Nanobody substitutions against Acidianus twitching motility protein PilT

Target, Acidianus PilT (possibly a single domain): MECKCLDTDMLIDFLRGKKEAVNYIEKNKGFSLKTTVVNLFELYYGSFLRGKGKEEVDALKDALDILEFRYPEEAGKEFAELSKNGEIIDVRDLLIGVIARENGCTIVTGNAKHFSRINGLKVENYKEIR

Starting nanobody, numbered sequentially along the chain: QVQLQESGGGLVQAGGSLRLSCTYSGQTSDILAMGWFRQAPGKERETVATIYPYLGTTQYADAVKGRFTISRDNAKDTVYLEMNSLKPEDTAVYYCASRDIDSDGYEYNNWGQGTQVTVSS

Computed backbone of the complex, before any changes:
């Protein structure tokens, strides 16, 4: 089963009921839908900052397969290569992208430009699906 | 706009069971989430159980886990709350609510009128 790894912005849009995100999930219900522990961290951080929405994040945690961070060497290599090429990436995006790649997943995000810099990572923008 | 109508409330003895129903109509393809909420006298309204149709998952308040089950029957346009092992503390007005796609927030924006559940000891 082909794997889709849902990025934080996609998941936030889904929880807020944005049509692009909801439509993406409906059209891709035959795929294995995943996210990472880093994405889950970002979602919980946002919920505690707002003082609400934790139950919605719990719903996502229960519905999605949560990928663990098990790739420190691979992530270190990728980060060093980008740094040597003068390319700046947020470390959280780097970790998310490497986790997705090492699990053979396409990363699903509205911020595709950042993830496209990660070697061998398939990227899909849910906002570009009609 | 989604319209919601609860039914199935009543008086029941502690340890008993009750099934609440919530029929929904209108723009029902726009439903992102549905839930059951309750408000006891002198208390704020609280979440009991929620269901996310697009995720196929449910969430429950700690106080009702293992005793209550939320479910949805699309053929009947109905959400149920099966309440088992009822306690006097479960006495409240129970409300059904829904959130629409494109509601731009986490707030439930459609509410039923409520149904009274009274659990006697």
């Amino acid at each position: 089963m082909e794997c889709k790894c849902l990025d934080t912005d996609m998941l936030i849009d889904f929880l807020r009921g944005k049509k692009e995100a909801v439509n993406y999930i409906e059209k891709n219900k035959g795929f294995s839908l995943k996210t990472t522990v880093v994405n889950l961290f970002e979602l919980y951080y946002g919920s505690f900052l707002r003082g609400k929405g934790k139950e919605e994040v719990d719903a996502l945690k229960d519905a999605l397969d949560i990928l663990e961070f098990r790739y420190p060497e691979e992530a270190g290599k990728e980060f060093a290569e980008l740094s040597k090429n003068g390319e700046i990436i947020d470390v959280r995006d780097l970790l998310i992208g490497v986790i997705a790649r090492e699990n053979g997943c396409t990363i699903v995000t509205g911020n595709a430009k950042h993830f496209s810099r990660i070697n061998g990572l398939k990227v899909e923008n849910y906002k570009e699906i009609r | 706009q989604v319209q919601l109508q609860e039914s199935g409330g009543g008086l029941v003895q502690a340890g008993g069971s009750l099934r609440l129903s919530c029929t929904y109509s209108g723009q029902t393809s726009d439903i992102l989430a549905m839930g059951w909420f309750r408000q006891a006298p002198g208390k704020e309204r609280e979440t009991v159980a929620t269901i996310y149709p697009y995720l196929g998952t449910t969430q429950y308040a700690d106080a009702v886990k293992g005793r209550f089950t939320i479910s949805r029957d699309n053929a009947k346009d109905t959400v149920y709350l099966e309440m088992n092992s009822l306690k006097p503390e479960d006495t409240a007005v129970y409300y059904c609510a829904s959130r629409d796609i494109d509601s731009d927030g986490y707030e439930y924006n459609n509410w039923g009128q409520g149904t009274q559940v009274t659990v006697s000891s």

All structures described here, and all gains, losses and neutral effects on binding, were computational estimates rather than measurements.

Candidate 1. D102H and Y106R in the binder's CDR3 were expected to lower affinity for the target sharply. In the starting design, Asp102 had formed a salt bridge with target Lys19, while Tyr106 had rested against target Leu15 and Gly53 and hydrogen-bonded to Arg50. No reliable pose emerged for the candidate. Removing an acid and adding a base beside this lysine- and arginine-rich surface may have been unfavorable, and the starting design was kept.

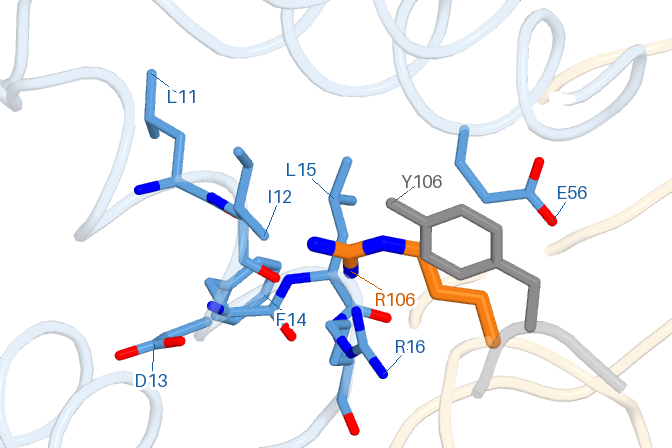
Y106R, overlaid on the earlier pose near target Leu15, Arg16 and Glu56, with the old side chain in gray, the new one in orange and target residues in blue. Each close-up shows one of several predicted models, with close polar atoms joined by dashes; only those that persist from model to model count as bonds in the text.

Candidate 2. With Y54F and G105A, the modelled complex seemed about as tightly bound as the starting one. In CDR2, Phe54 lay against target Phe14, Val22 and Glu26 just as the tyrosine had, suggesting that the ring mattered more than its hydroxyl. In CDR3, Ala105 only grazed the target, like the glycine before it. Binder Ile101 lost contact with target Lys19, as did binder Tyr106 with target Gly53. Neither substitution was kept.

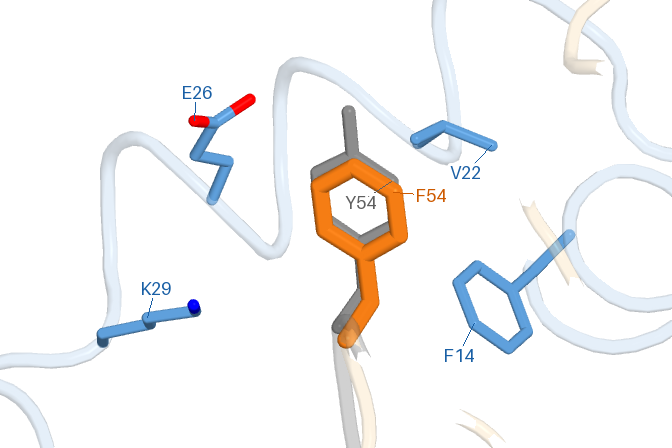
Y54F beside target Phe14, Val22, Glu26 and Lys29.

Candidate 3. After L32K and D102G, the binder was predicted to bind far more loosely. Leu32 in CDR1 had touched target Phe14, and Asp102 had held the target loop at Gly17 and Lys19. The candidate could not be placed with confidence and was dropped. Lysine plausibly brought charge into a nonpolar contact, while glycine removed a carboxylate and may have made CDR3 more flexible.

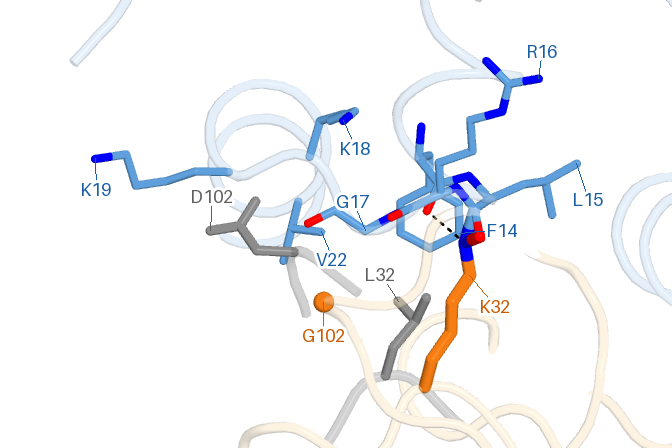
L32K and D102G with target Phe14 through Lys19 and Val22.

Candidate 4. The variant carrying L32F and S103N was computed to be a stronger binder than the starting design. Where leucine had reached only target Phe14, Phe32 also covered Leu15, Gly17 and Val22. Asn103 in CDR3 merely brushed target Arg16, as serine had, and binder Tyr52 gained contact with target Glu56. The broader aromatic surface seemed the likelier cause, although neither substitution was tested alone. This became the best design so far.

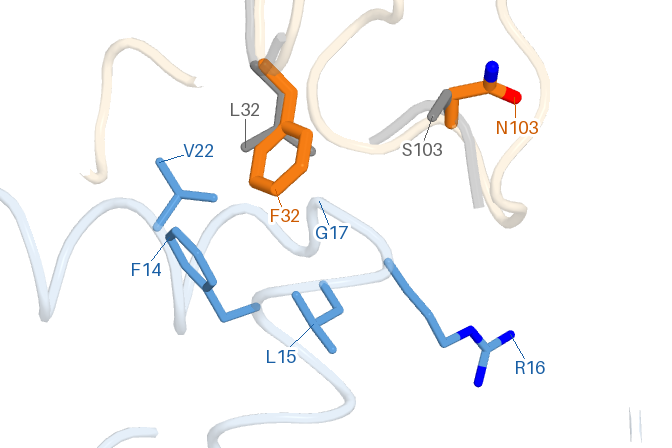
L32F and S103N with target Phe14, Leu15, Arg16, Gly17 and Val22.

Candidate 5. D30Y and T57N were expected to lower affinity relative to the best design so far. Asp30 in CDR1 had made no lasting contact with the target. Thr57 in CDR2 had hydrogen-bonded to the backbone of target Ala59 and sat against Asp62 and Ala63. Without a trustworthy pose for the candidate, the contacts could not explain the loss, and the pair was set aside.

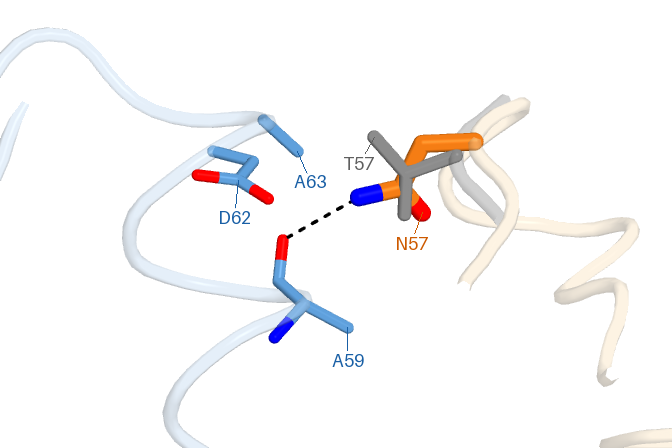
T57N beside target Ala59, Asp62 and Ala63.

Candidate 6. With D104A, the predicted complex seemed about as tightly bound as before. Asp104 in CDR3 had formed salt bridges with target Arg16 and Lys18, whereas alanine scarcely reached Arg16. Those bridges apparently added little in this design, perhaps because exposed charges are nearly as well satisfied by water. Asp104 was retained.

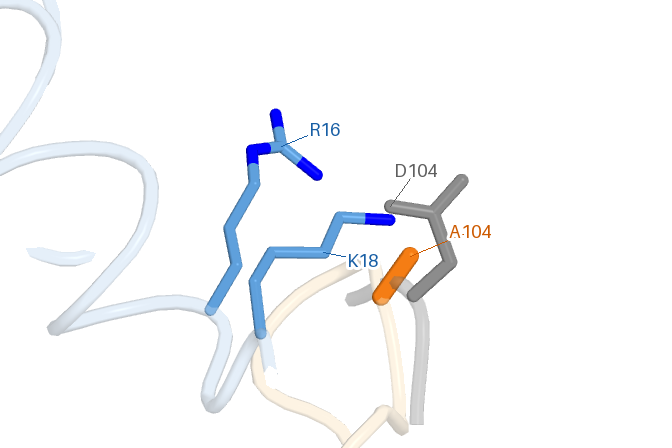
D104A beside target Arg16 and Lys18.

Candidate 7. After T57N and I101L, the binder was predicted to bind tighter. Asn57 kept the hydrogen bond to target Ala59 but gave up threonine's packing. In CDR3, Ile101 had leaned on target Lys19, while Leu101 lay against Gly17 and Val22. Binder Asp102 and Asn103 gained main-chain hydrogen bonds with the backbone of target Arg16, although polar links from binder Asp104, Tyr106 and Glu107 to target Arg16, Arg50 and Lys52, respectively, were lost. T57N had also been part of the weaker candidate 5, so a reseating of CDR3 around leucine was a plausible but unproven explanation. Both substitutions were carried forward.

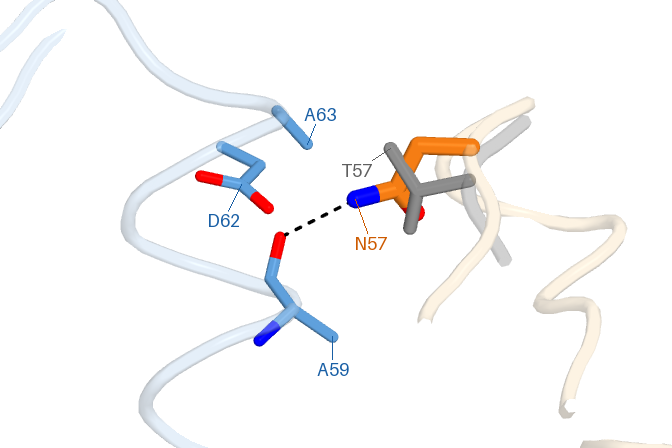
T57N with target Ala59, Asp62 and Ala63 alongside.

Candidate 8. As a variant of the best design so far, Q59N with N103P was a much weaker predicted binder. Gln59 in CDR2 had lain along a target helix at Asp58 and Ala59 and hydrogen-bonded to Asp62, while binder Asn103 had paired with the backbone of target Arg16. No dependable pose was obtained. Asparagine may have been too short to reach the helix, and proline, which lacks an amide hydrogen and restricts the chain, may have disturbed the backbone pairing. Neither was adopted.

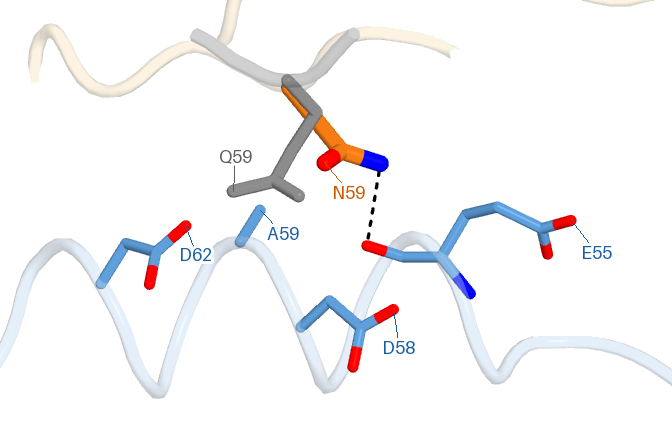
Q59N beside target Glu55, Asp58, Ala59 and Asp62.

Candidate 9. L101M and Y106H in the binder were expected to reduce affinity greatly. Leu101 had fitted against target Gly17 and Val22, and Tyr106 had spanned target Leu15, Arg16, Gly53 and Glu56. The candidate's placement was too uncertain to show new contacts. A more flexible methionine and a smaller, more polar ring might each have filled these sites less well, and both were discarded.

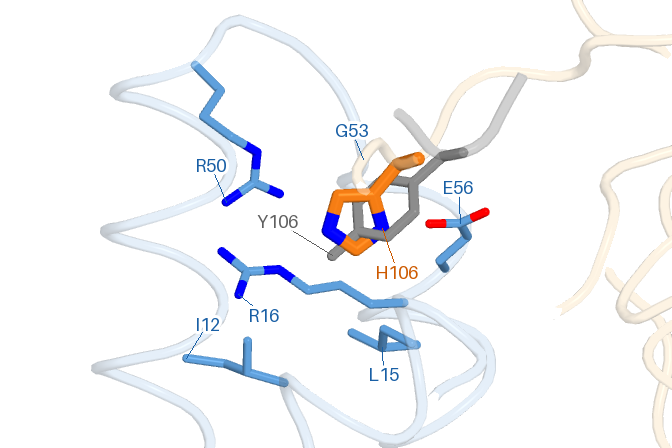
Y106H among target Leu15, Arg16, Arg50, Gly53 and Glu56.

Candidate 10. With Y54N and N103D, the modelled complex seemed far more loosely bound. Asn54 still touched target Phe14 and made a hydrogen bond to Glu26, but lost the ring's packing against Val22 and Glu26. Neither Asp103 nor its binder neighbor Asp102 paired with the backbone of target Arg16, and binder Asp104 stopped packing against that residue. The new hydrogen bond apparently could not offset losses in both loops, so candidate 7 remained the best design so far.

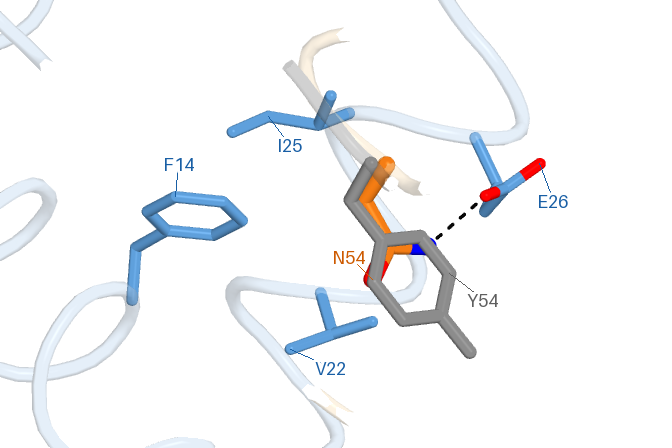
Y54N beside target Phe14, Val22, Ile25 and Glu26.

Candidate 11. After G105D, tighter binding was predicted. Gly105 in CDR3 had made only glancing contact with target Lys52, whereas Asp105 formed salt bridges with both Arg50 and Lys52. Elsewhere, binder Leu55 shifted from target Ala59 and Leu60 toward Ile25. The gain belonged to this single substitution and most likely came from placing a carboxylate beside two positive side chains. This became the best design so far.

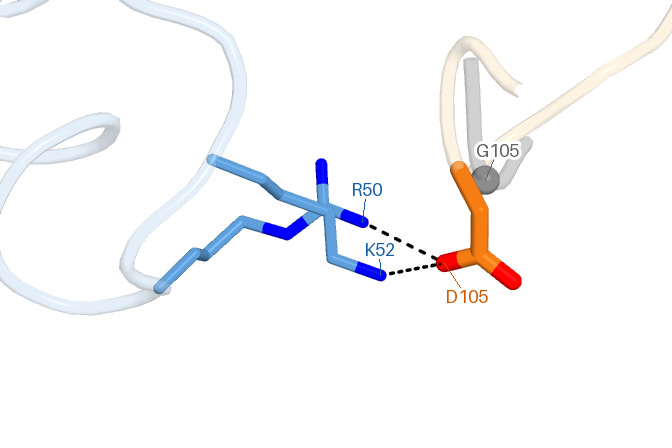
G105D beside target Arg50 and Lys52.

Candidate 12. The variant with L55W and L101H was computed to be a far weaker binder. In CDR2, Trp55 kept leucine's contacts with target Phe14 and Ala63 but exchanged Ile25 for Leu60. His101 stayed on target Val22 and replaced packing at Gly17 with a hydrogen bond to its backbone. Binder Tyr54 came away from target Phe14, and binder Arg99 and Asp102 lost salt bridges to target Glu56 and Lys18. The new rings may have displaced their neighbors, and neither was kept.

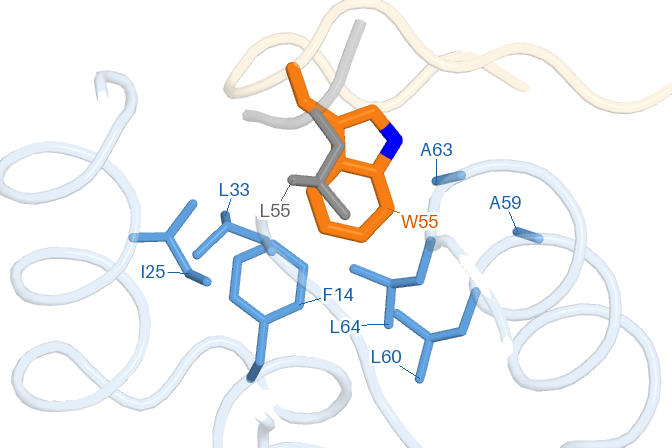
L55W among target Phe14, Ile25, Leu60 and Ala63.

Candidate 13. D104E and D105E in the binder were expected to lower affinity. The glutamates reproduced the aspartates' contacts, Glu104 with target Arg16, Lys18 and Arg50, and Glu105 with target Arg50 and Lys52, so the local contacts did not explain the decline. Farther away, binder Leu55 left target Ile25, and binder Gln59 lost a hydrogen bond to the backbone of target Asp58. Longer side chains may have cost more to hold in place. The aspartates stayed.

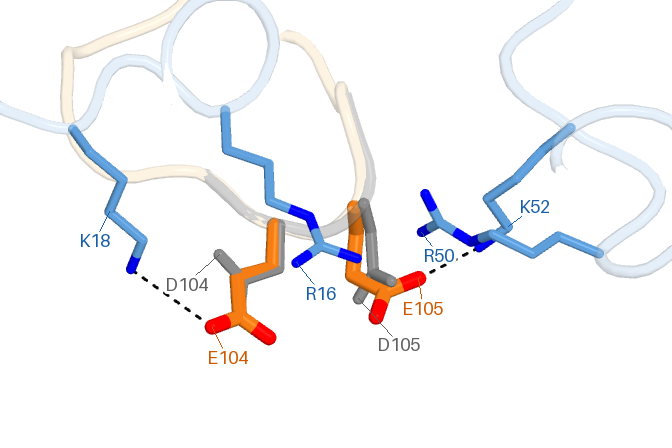
D104E and D105E with target Arg16, Lys18, Arg50 and Lys52.

Candidate 14. With D102L and Y106L, the computed complex seemed much more loosely bound. Leu102 preserved the backbone bonds to target Arg16 and Gly17 but could only rest against Lys18, where aspartate had made a salt bridge. Leu106 retained target Leu15 and Arg16 without reaching Gly53 or Glu56. Binder Asp104 and Asp105 also lost their links to target Arg50. New contacts elsewhere with target Lys52 and Glu56 apparently did not compensate, and the candidate was dropped.

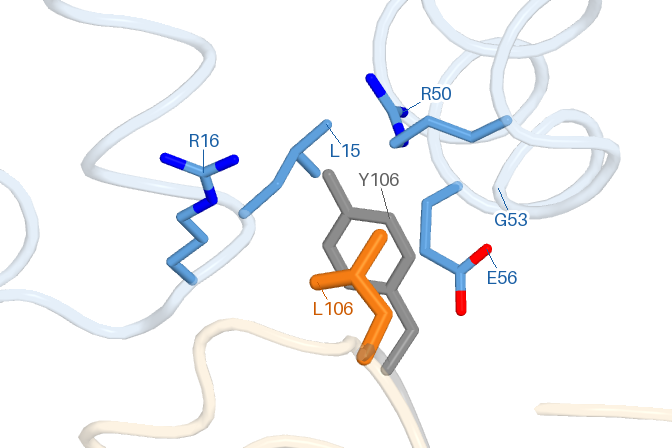
Y106L among target Leu15, Arg16, Arg50, Gly53 and Glu56.

Candidate 15. After Y52R and Q59H in CDR2, the binder was expected to bind far more loosely. Arg52 traded tyrosine's packing on target Ala59 for a salt bridge with Glu56. His59 still touched target Ala59 but lacked glutamine's hydrogen bonds to Asp58 and Asp62. Binder Thr47 picked up target Glu55, while binder Leu55 and Asp104 lost contacts. The original fit along the helix seemed to be worth more than an added charge pair, and neither substitution was retained.

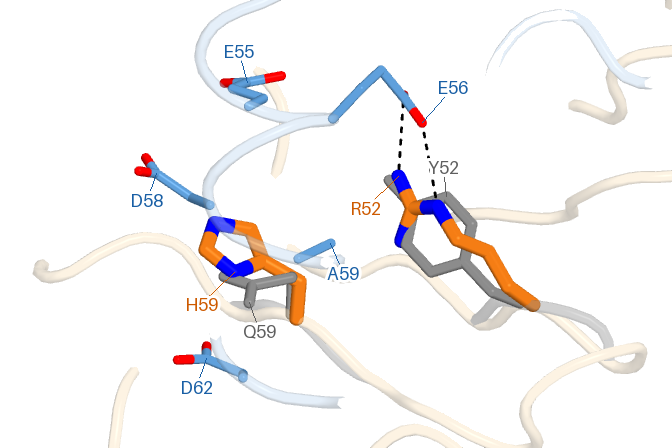
Q59H and Y52R with target Glu55, Glu56, Asp58, Ala59 and Asp62.

Candidate 16. As a variant of the best design so far, Y52H with D105Q was a much weaker predicted binder. His52 maintained contact with target Ala59 and added a hydrogen bond to Glu56, but Gln105 had no stable contact in place of the salt bridges to target Arg50 and Lys52. Losing that charge was the likelier cause, in line with candidate 11, although contacts at binder Leu55, Asn57 and Gln59 also changed. The pair was not carried forward.

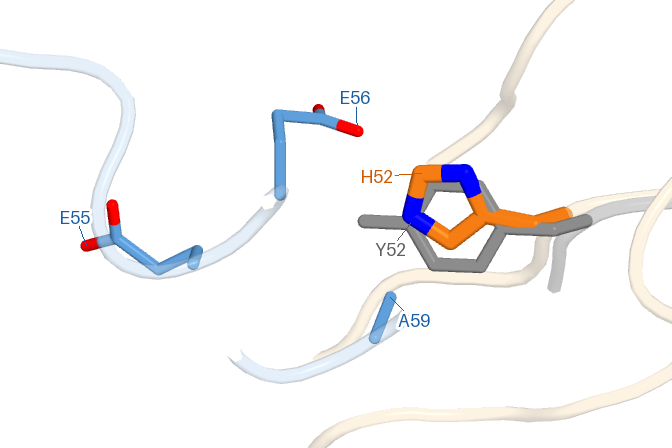
Y52H beside target Glu55, Glu56 and Ala59.

Candidate 17. Y106D and E107L in CDR3 were expected to lower affinity steeply. Tyr106 had bridged target Leu15 and Arg16 to Gly53 and Glu56, whereas Glu107 had hardly met target Lys52. The candidate had no convincing pose and was set aside. Aspartate would have removed the ring's packing surface and put a negative charge near target Glu56, though a contribution from Leu107 could not be excluded.

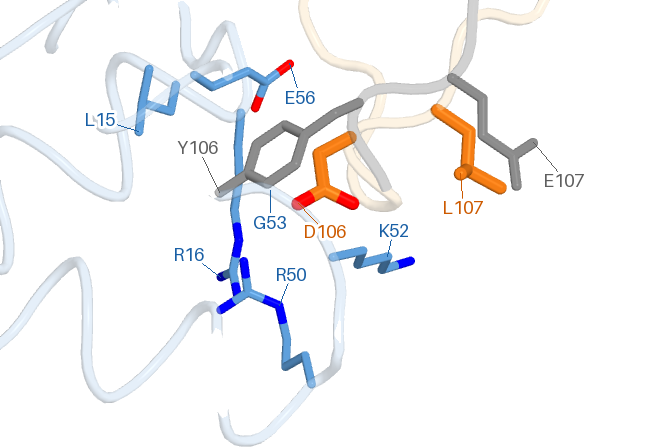
Y106D and E107L with target Leu15, Arg16, Lys52, Gly53 and Glu56.

Candidate 18. With N103L, the modelled complex seemed far more loosely bound. The backbone hydrogen bond between Asn103 and target Arg16 gave way to a faint contact. In CDR2, Leu55 moved from target Ile25 to Ala59 and Leu60, Tyr52 gained target Glu56, and Asn57 and Gln59 lost some of their hold on the helix. Because the lost CDR3 bond involved the main chain, the side chain probably acted indirectly, through the shape of the loop. Asn103 was retained.

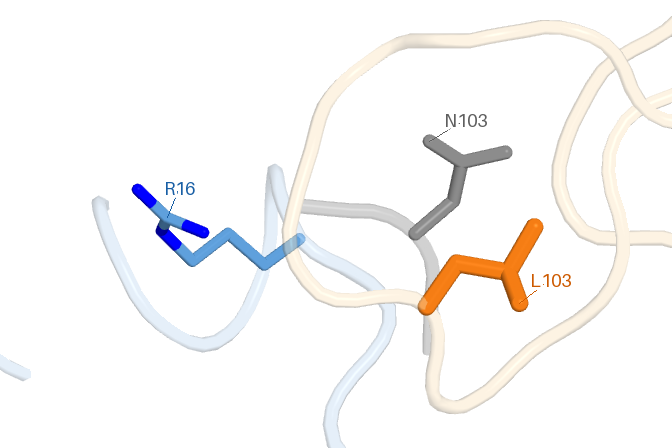
N103L beside target Arg16.

The best design overall was candidate 11, carrying L32F, T57N, I101L, S103N and G105D. It was predicted to bind far better than the starting design, with moderate confidence in the modelled interface.

Final sequence: QVQLQESGGGLVQAGGSLRLSCTYSGQTSDIFAMGWFRQAPGKERETVATIYPYLGNTQYADAVKGRFTISRDNAKDTVYLEMNSLKPEDTAVYYCASRDLDNDDYEYNNWGQGTQVTVSS

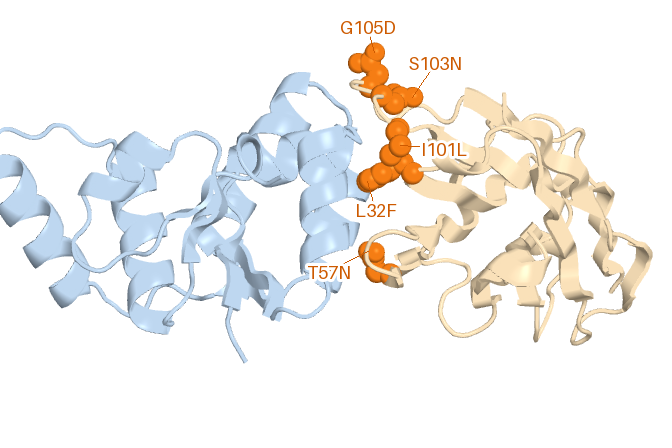
The whole final complex, with the target in pale blue, the binder in pale orange and side chains that differ from the start as orange spheres.

The predictions favored aromatic and aliphatic cover for the target patch around Phe14 and Val22, supplied by binder Phe32, Leu55, Leu101 and a ring at position 54. Along the target helix from Asp58 to Ala63, they favored packing from binder Tyr52 and hydrogen bonds from Asn57 and Gln59. In CDR3, they favored Asp102 and Asn103 pairing with the target backbone at Arg16 and Gly17, a short acid at position 105 facing target Arg50 and Lys52, and Tyr106 reaching from target Leu15 to Glu56. Binder Arg99 also linked those last two residues but was never varied, and Asp104 appeared dispensable in the one design where alanine replaced it.

The predictions argued against leucine at binder position 103 and, less directly because the substitutions came in pairs, against removing the acids at 102 and 105, shrinking the rings at 54 and 106, adding bulk at 55, placing a positive charge at 32, or replacing Gln59. Extra polar contacts did not by themselves improve predicted binding when established packing or salt bridges were lost alongside them.